An arginine on a loop near the end of the target chain was the most distinctive residue of the site, a positive charge beside a helix lined with aspartates and a partly hydrophobic strand. The target was a bacterial type II toxin-antitoxin mRNA interferase toxin of the RelE/StbE family, and the binder was a nanobody of 125 residues. All structures and changes in binding described here were computed, and none was measured.

Target sequence: MKLKINPQVYDDLVDIKASIAEDSPEQAVKVVAKILSDMERLVDFPESGNKLSNKIRFEVKYRYIITYSYASVYYVEDDSVIVTTVLHLARDFSAIKFED

Starting nanobody: QVQLVESGGGLVQAGGSLRLSCAASGRTSSIIRMGWFRQAPGKEREFVAAIRLSSGSTYYADSVKGRFTISRDNAKNTVYLQMNSLKPEDTAVYYCAASSLFGGFSTYEEEYAYWGQGTQVTVSS

Structure prediction before any mutation:
């Protein structure tokens, strides 16, 4: 099982890190590191995330895991776990345009 | 607190071009995305385009894709909407909007916390 992180995820992490770093650069590094660490665990436990379709009427393939106040949205395709975005849990997930 | 001010609206012939600007002031470091919505008389406000300020990535409504281009100048805290090949159905009040929410694009106006007062665009046939 391989982990593939779509390029827009890195933009999400940069934005998250910058926002937290305004108050605590140390906490910003810790949060981003934990998000990335939780993504890596999906290689071993690809079905451990909650189904996104259980939360909203959406494509069945998407799942998410929660790290602090953030959700990492992913799906499994062939022999890969593909992470597509990181977003805040307070967002309306039905409003998000998920792009591969 | 963020304030958005649009400019560049006006009257233009069908097939013509117009460039809108939106300047952000206040706590602009919290803004993740800026975009444009429009409202024609008697219709609901609809999404036009948005840009992610950190990366410059963009998202367009199908009705404007290929004709409109959104861009940013982070040094001036300003986004632009270049509108080409304008049609009478593009006539509307255009609103600048901003979101501080992390993650992907949204076409829902509820996802945007900050709004300008709007600028009129009129495309004559």

Residues were numbered sequentially along each chain, not by an antibody scheme. The target's arginine, R91, met the nanobody's CDR3, forming a salt bridge with E111, packing against L101 and hydrogen bonding to the backbone of F102 and G104. In CDR2, R52 paired with the target's helical D12 and D15. Each variant was made from the working design, the best up to that point, and compared with it.

The model suggested that G103L, in CDR3, greatly hindered recognition of the target. The glycine had only grazed the target's D12, T85, V86, L87 and R91, and with leucine no reliable bound arrangement emerged. Such light contact may have reflected a backbone lying too close to the target to admit a side chain.

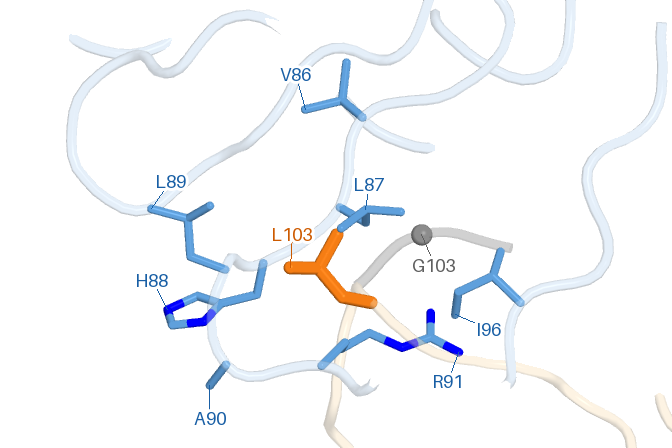
G103L laid onto the earlier design's pose near V86, L87 and R91, with the old side chain gray, the new one orange and target residues blue. In every panel, a dashed line is a polar contact in that particular model; some don't hold up in repeat predictions, and the text doesn't count them.

G103I was also predicted to be highly unfavorable for binding. Isoleucine branches nearer the backbone than leucine, but it too left the model unable to place the nanobody with confidence. Hydrophobic neighbors such as the target's V86 and L87 apparently did not amount to a pocket, and the glycine stayed.

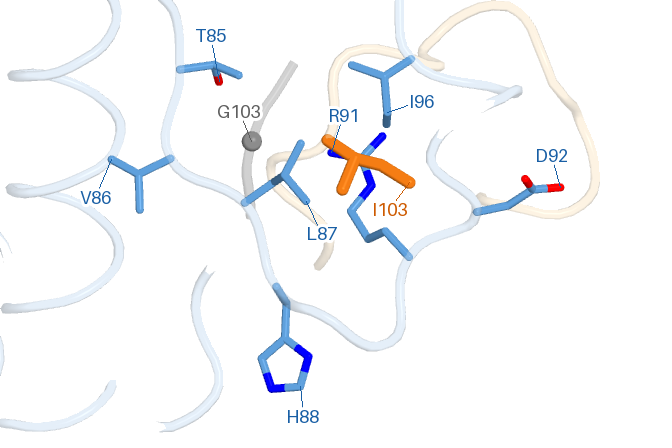
G103I laid onto the earlier design's pose beside the target's T85, V86, L87 and R91.

Given S54R, in CDR2, the model expected improved binding. The serine had hydrogen bonded to the target's D15, whereas the arginine reached farther along the helix, packing against A18 and forming a salt bridge with E22. A long, positively charged side chain plausibly suited this acidic surface.

Elsewhere, the nanobody's S57 and Y59 gained hydrogen bonds to D11, and its G103 backbone gained one to R91. Its S29 lost a bond to E22, while Y59 and F102 drew away from K97 and Y70, respectively. S54R entered the working design.

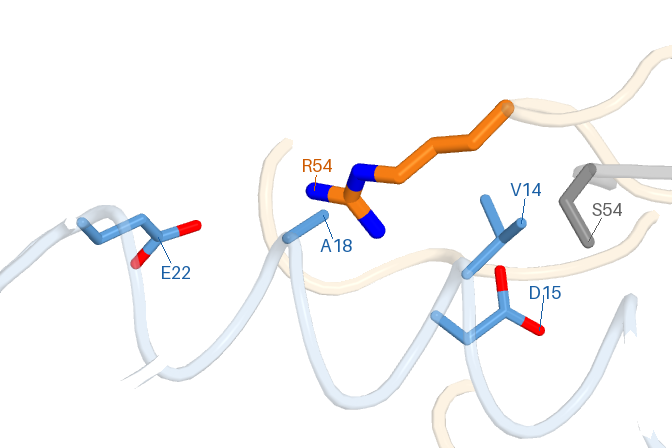
S54R with the target's V14, D15, A18 and E22.

In the presence of G104Y, predicted binding appeared greatly diminished. The backbone of this CDR3 glycine had hydrogen bonded to the target's Q8 and T85, bridging helix and strand, and the tyrosine variant yielded no dependable pose. A large ring probably could not be housed where the main chain came so close, and the edit was dropped.

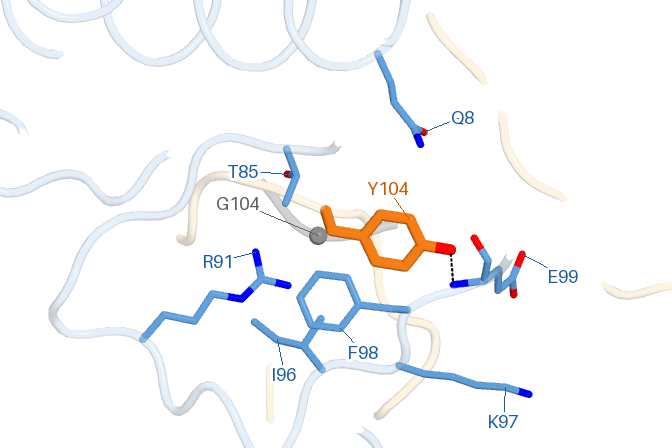
G104Y among the target's Q8, T85, R91 and F98.

The predicted effect of S29T on binding was essentially neutral. This CDR1 serine no longer had a persistent partner on the target, and threonine found none either. With little for the added methyl group to touch, the working design kept its serine.

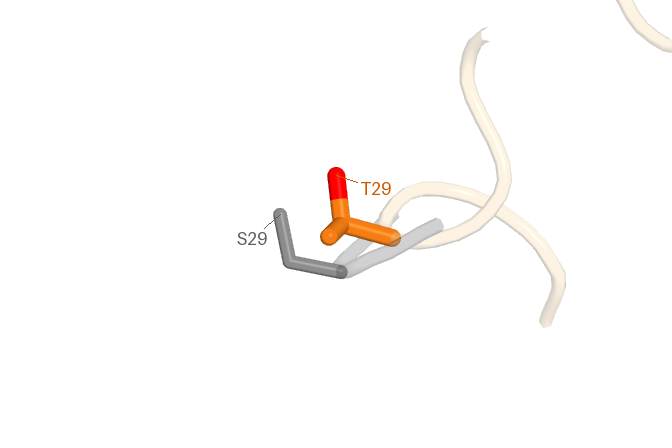
S29T, with no target residue close enough to be drawn.

The model suggested that S57K, in CDR2, hindered recognition. The serine had hydrogen bonded to the target's D11, while lysine merely rested against it without forming a salt bridge. The nanobody's neighboring S55 lost its own bond to D11 as well. Short hydroxyl side chains seemed to fit this aspartate better than a long one of opposite charge, so S57 was retained.

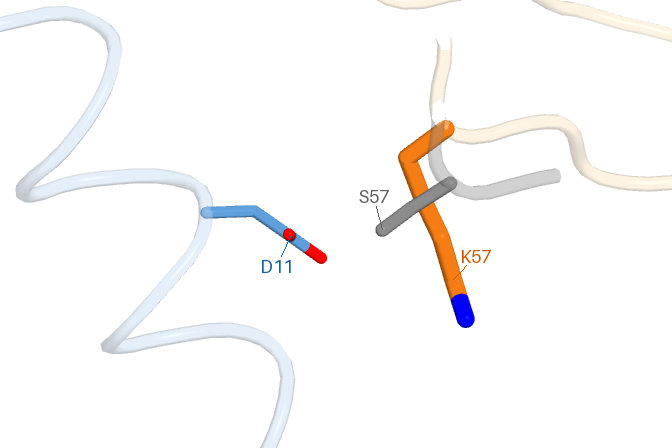
S57K beside the target's D11.

G103F was computed to be strongly unfavorable for binding. In the working design the glycine backbone hydrogen bonded to the target's R91, but with phenylalanine no credible complex was obtained. A flat aromatic ring seemed no easier to accommodate than an aliphatic branch.

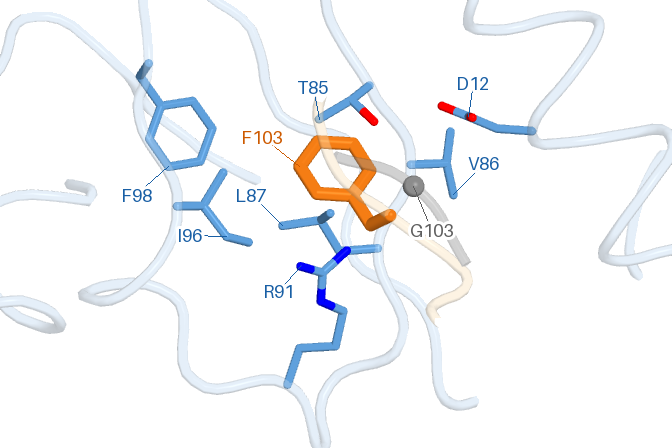
G103F laid onto the earlier design's pose near the target's D12, L87, R91 and F98.

Given G103T, the model expected sharply diminished binding. Threonine is fairly small and offers a hydroxyl, yet the pose in which glycine had bonded to the target's R91 gave way to an uncertain one. The difficulty therefore extended beyond large hydrophobic groups.

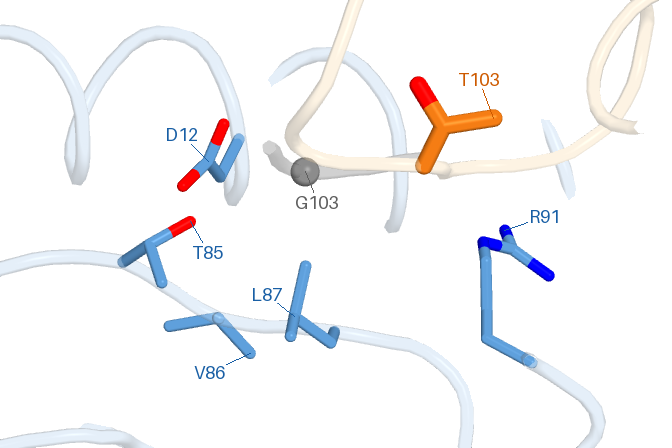
G103T with the target's D12, T85, V86, L87 and R91.

With G103P, modelled binding appeared much weaker. The glycine's backbone bond to the target's R91 could not be followed into the variant, which had no trustworthy placement. Proline restricts the main chain and lacks an amide hydrogen, either of which could have compounded the crowding.

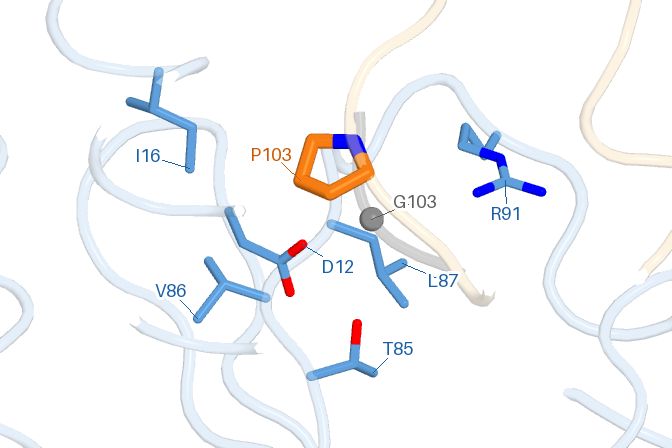
G103P near the target's D12, I16, V86 and R91.

The computed effect of G103N was strongly negative. Asparagine can adopt some backbone conformations otherwise typical of glycine, but it did not preserve a well-defined complex around the bond to the target's R91. This hinted that space mattered as well as flexibility, and G103 remained.

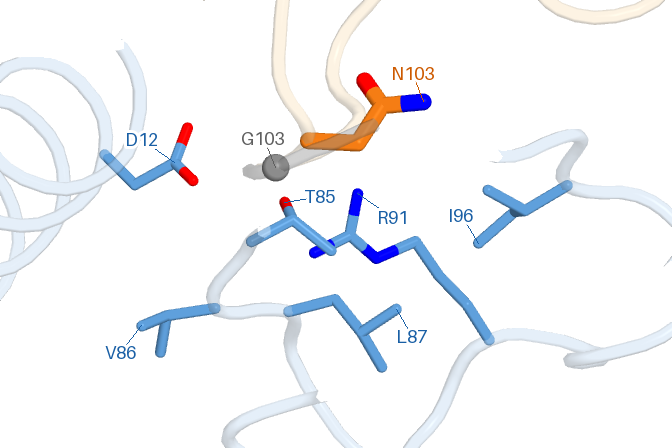
G103N with the target's D12, T85, L87, R91 and I96.

The model suggested that R52Y, in CDR2, greatly enhanced recognition. Arginine had packed against the target's D11 and formed salt bridges with D12 and D15. Tyrosine lay against both D11 and D12 and hydrogen bonded to D12. The nanobody's R54 exchanged E22 for the vacated D15 and added packing on V14, while F102 shifted from D15 to D12. An encounter of like charges between the nanobody's R33 and the target's R91 also disappeared.

Giving up salt bridges may have cost little because R54 took over at D15, leaving the ring to supply a broad, rigid surface tipped with a hydrogen bond donor. R52Y joined S54R in the working design.

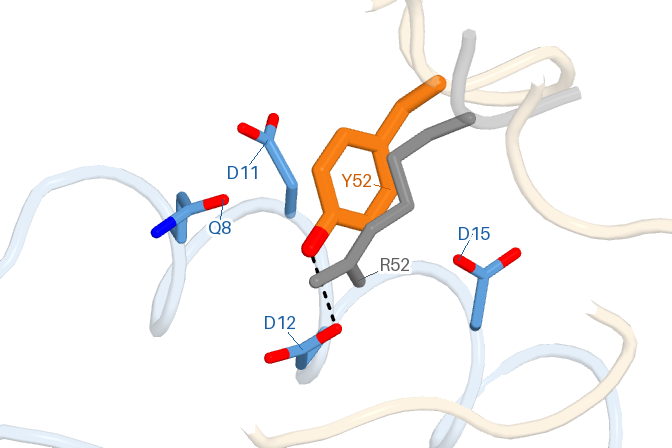
R52Y with the target's Q8, D11, D12 and D15.

S57Y was predicted to be very unfavorable for binding. The serine's hydrogen bond to the target's D11 was lost, and the nanobody adopted a different pose, with the tyrosine against V14 and A18. As with lysine, a larger residue seemed incompatible with the close polar fit at D11, and the serine was kept.

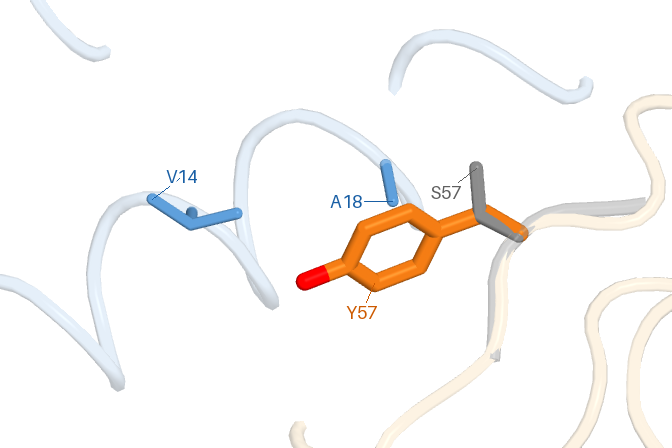
S57Y near the target's V14 and A18, with the old binder laid onto the new pose.

Given Y59R, the model expected diminished binding. This CDR2 tyrosine had packed against the target's P7 and Q8 and hydrogen bonded to both the Q8 backbone and D11. Arginine offered only a salt bridge to D11, and the nanobody's Y52 lost its packing on D12. The charge pair apparently could not replace the ring's combination of shape and hydrogen bonding, so Y59 stayed.

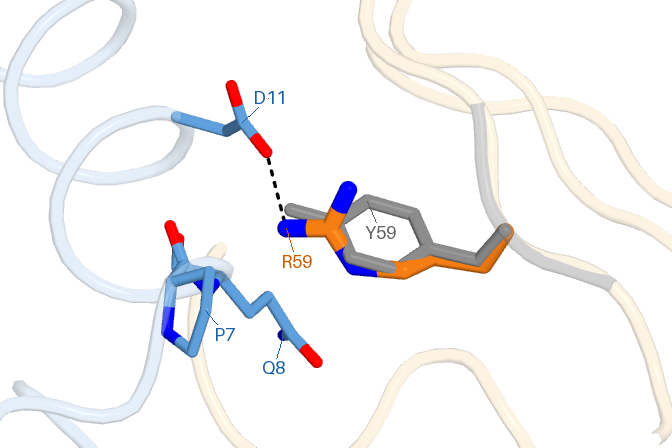
Y59R with the target's P7, Q8 and D11.

In the presence of G103W, predicted binding appeared severely diminished. By this stage the glycine backbone hydrogen bonded to the target's D12, and tryptophan left the binding mode unresolved. The changes in CDR2 had seemingly opened no room for bulk here, and the edit was discarded.

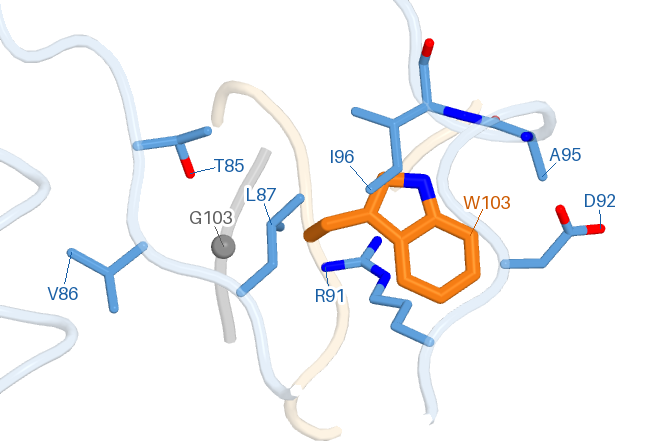
G103W laid onto the earlier design's pose near the target's V86, L87, R91 and I96.

The predicted effect of F105S, in CDR3, was about neutral. Phenylalanine had packed against the target's T84, K97 and F98, while serine kept contact with F98 and made a hydrogen bond from its backbone to that of K97. The nanobody's E110 came to lie against K97, and E111 gained packing on I96 and a bond to the K97 backbone, although Y52 lost its packing on D12. These adjustments may have offset the missing ring. With no clear gain, F105 was retained.

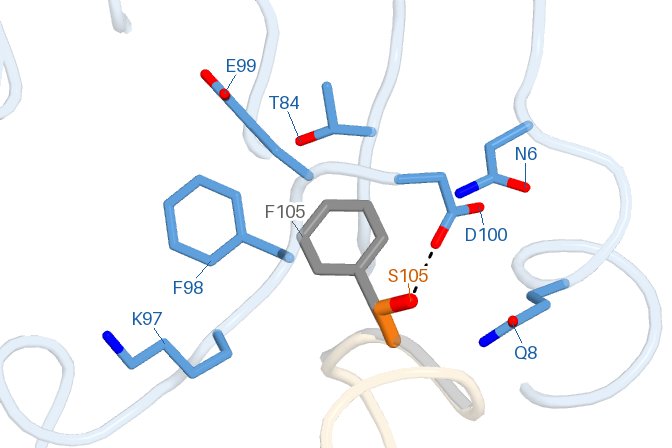
F105S among the target's Q8, T84, K97 and F98.

The model suggested that G103Y severely hindered recognition. Where the glycine backbone had bonded to the target's D12, tyrosine produced no convincing docked structure. Its hydroxyl apparently did nothing to relieve the crowding inferred for the other replacements, and glycine was kept.

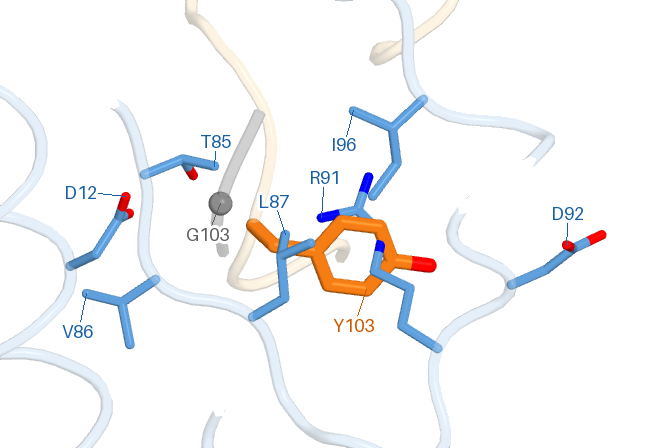
G103Y laid onto the earlier design's pose near the target's D12, T85, L87 and R91.

E110Y, in CDR3, was predicted to be unfavorable for binding. The glutamate had only brushed the target's K97. Tyrosine packed against A95, but the nanobody's F102 lost contact with L87. A gain at the rim may have been paid for at the center, or the negative charge may have helped near the lysine. The working design kept E110.

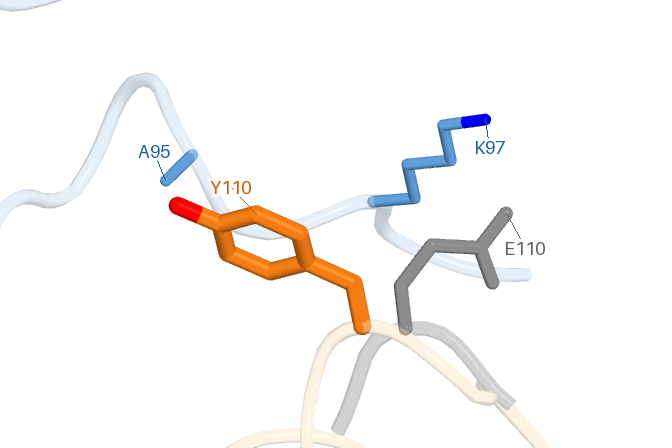
E110Y with the target's A95 and K97.

Given Y52V, the model expected greatly diminished binding. Tyrosine had covered the target's D11 and D12 and hydrogen bonded to D12, whereas valine gave no secure pose. Both arginine and tyrosine had offered reach and a polar tip, and a short, purely hydrophobic group probably left the aspartates without a partner. Y52 remained.

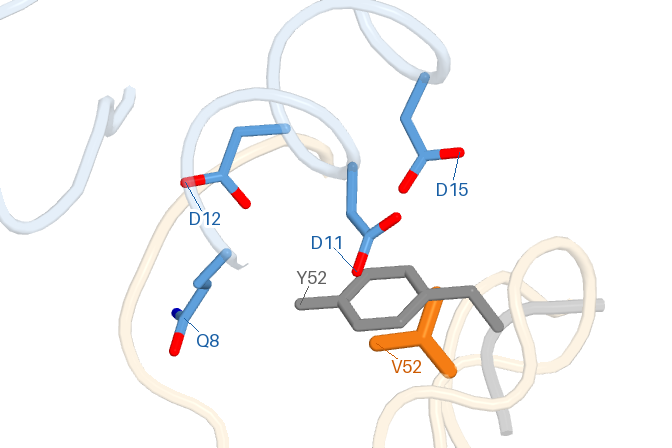
Y52V with the target's Q8, D11, D12 and D15.

In the presence of S106L, in CDR3, modelled binding appeared enhanced. Serine had hydrogen bonded to the target's Q8 through both backbone and side chain. Leucine preserved the backbone bond and packed against the glutamine, suggesting that covering Q8 was worth more than the hydroxyl's bond. S106L was carried forward.

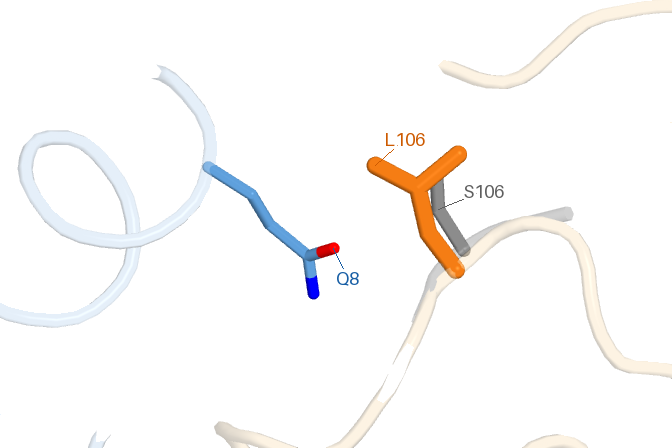
S106L beside the target's Q8.

The best design overall thus combined S54R, R52Y and S106L. It was predicted to bind far better than the starting nanobody, and its interface was modelled with confidence.

Final nanobody: QVQLVESGGGLVQAGGSLRLSCAASGRTSSIIRMGWFRQAPGKEREFVAAIYLRSGSTYYADSVKGRFTISRDNAKNTVYLQMNSLKPEDTAVYYCAASSLFGGFLTYEEEYAYWGQGTQVTVSS

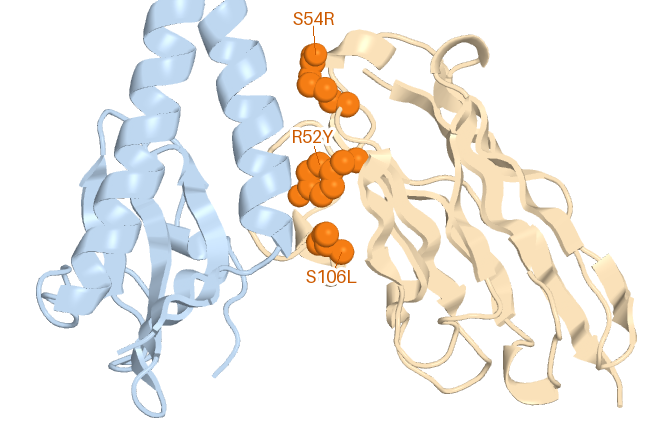
The whole final complex, with the target pale blue, the binder pale orange and the side chains that differ from the start as orange spheres.

Along the target's acidic helix, the predictions favored a CDR2 with tyrosine at 52 to cover Q8, D11 and D12, and arginine at 54 to pair with D15 and lie across V14 and A18. The target's D11 was best served by hydroxyls, from the nanobody's S55, S57 and Y59, the last also resting on P7 and Q8. An opposite charge was not enough in itself, since lysine at 57 and arginine at 59 both weakened predicted binding. Bulk at 57 and a short hydrophobic residue at 52 were also disfavored.

In CDR3, the predictions favored glycine at 103 and 104, where the backbone bonded to the target's D12, Q8 and T85 and every replacement tried was heavily penalized. Leucine was preferred to serine at 106, against Q8, and glutamate to tyrosine at 110, while positions 29 and 105 tolerated the edits tested. The nanobody's F102, set against I16, Y70 and V86 to H88, and its L101 and E111, which held R91, were never varied, so their importance was inferred from contacts alone. In the model, this target favored a binder with hydroxyls and a well-placed arginine along the helix, and a close-fitting glycine turn flanked by hydrophobic side chains at the strand.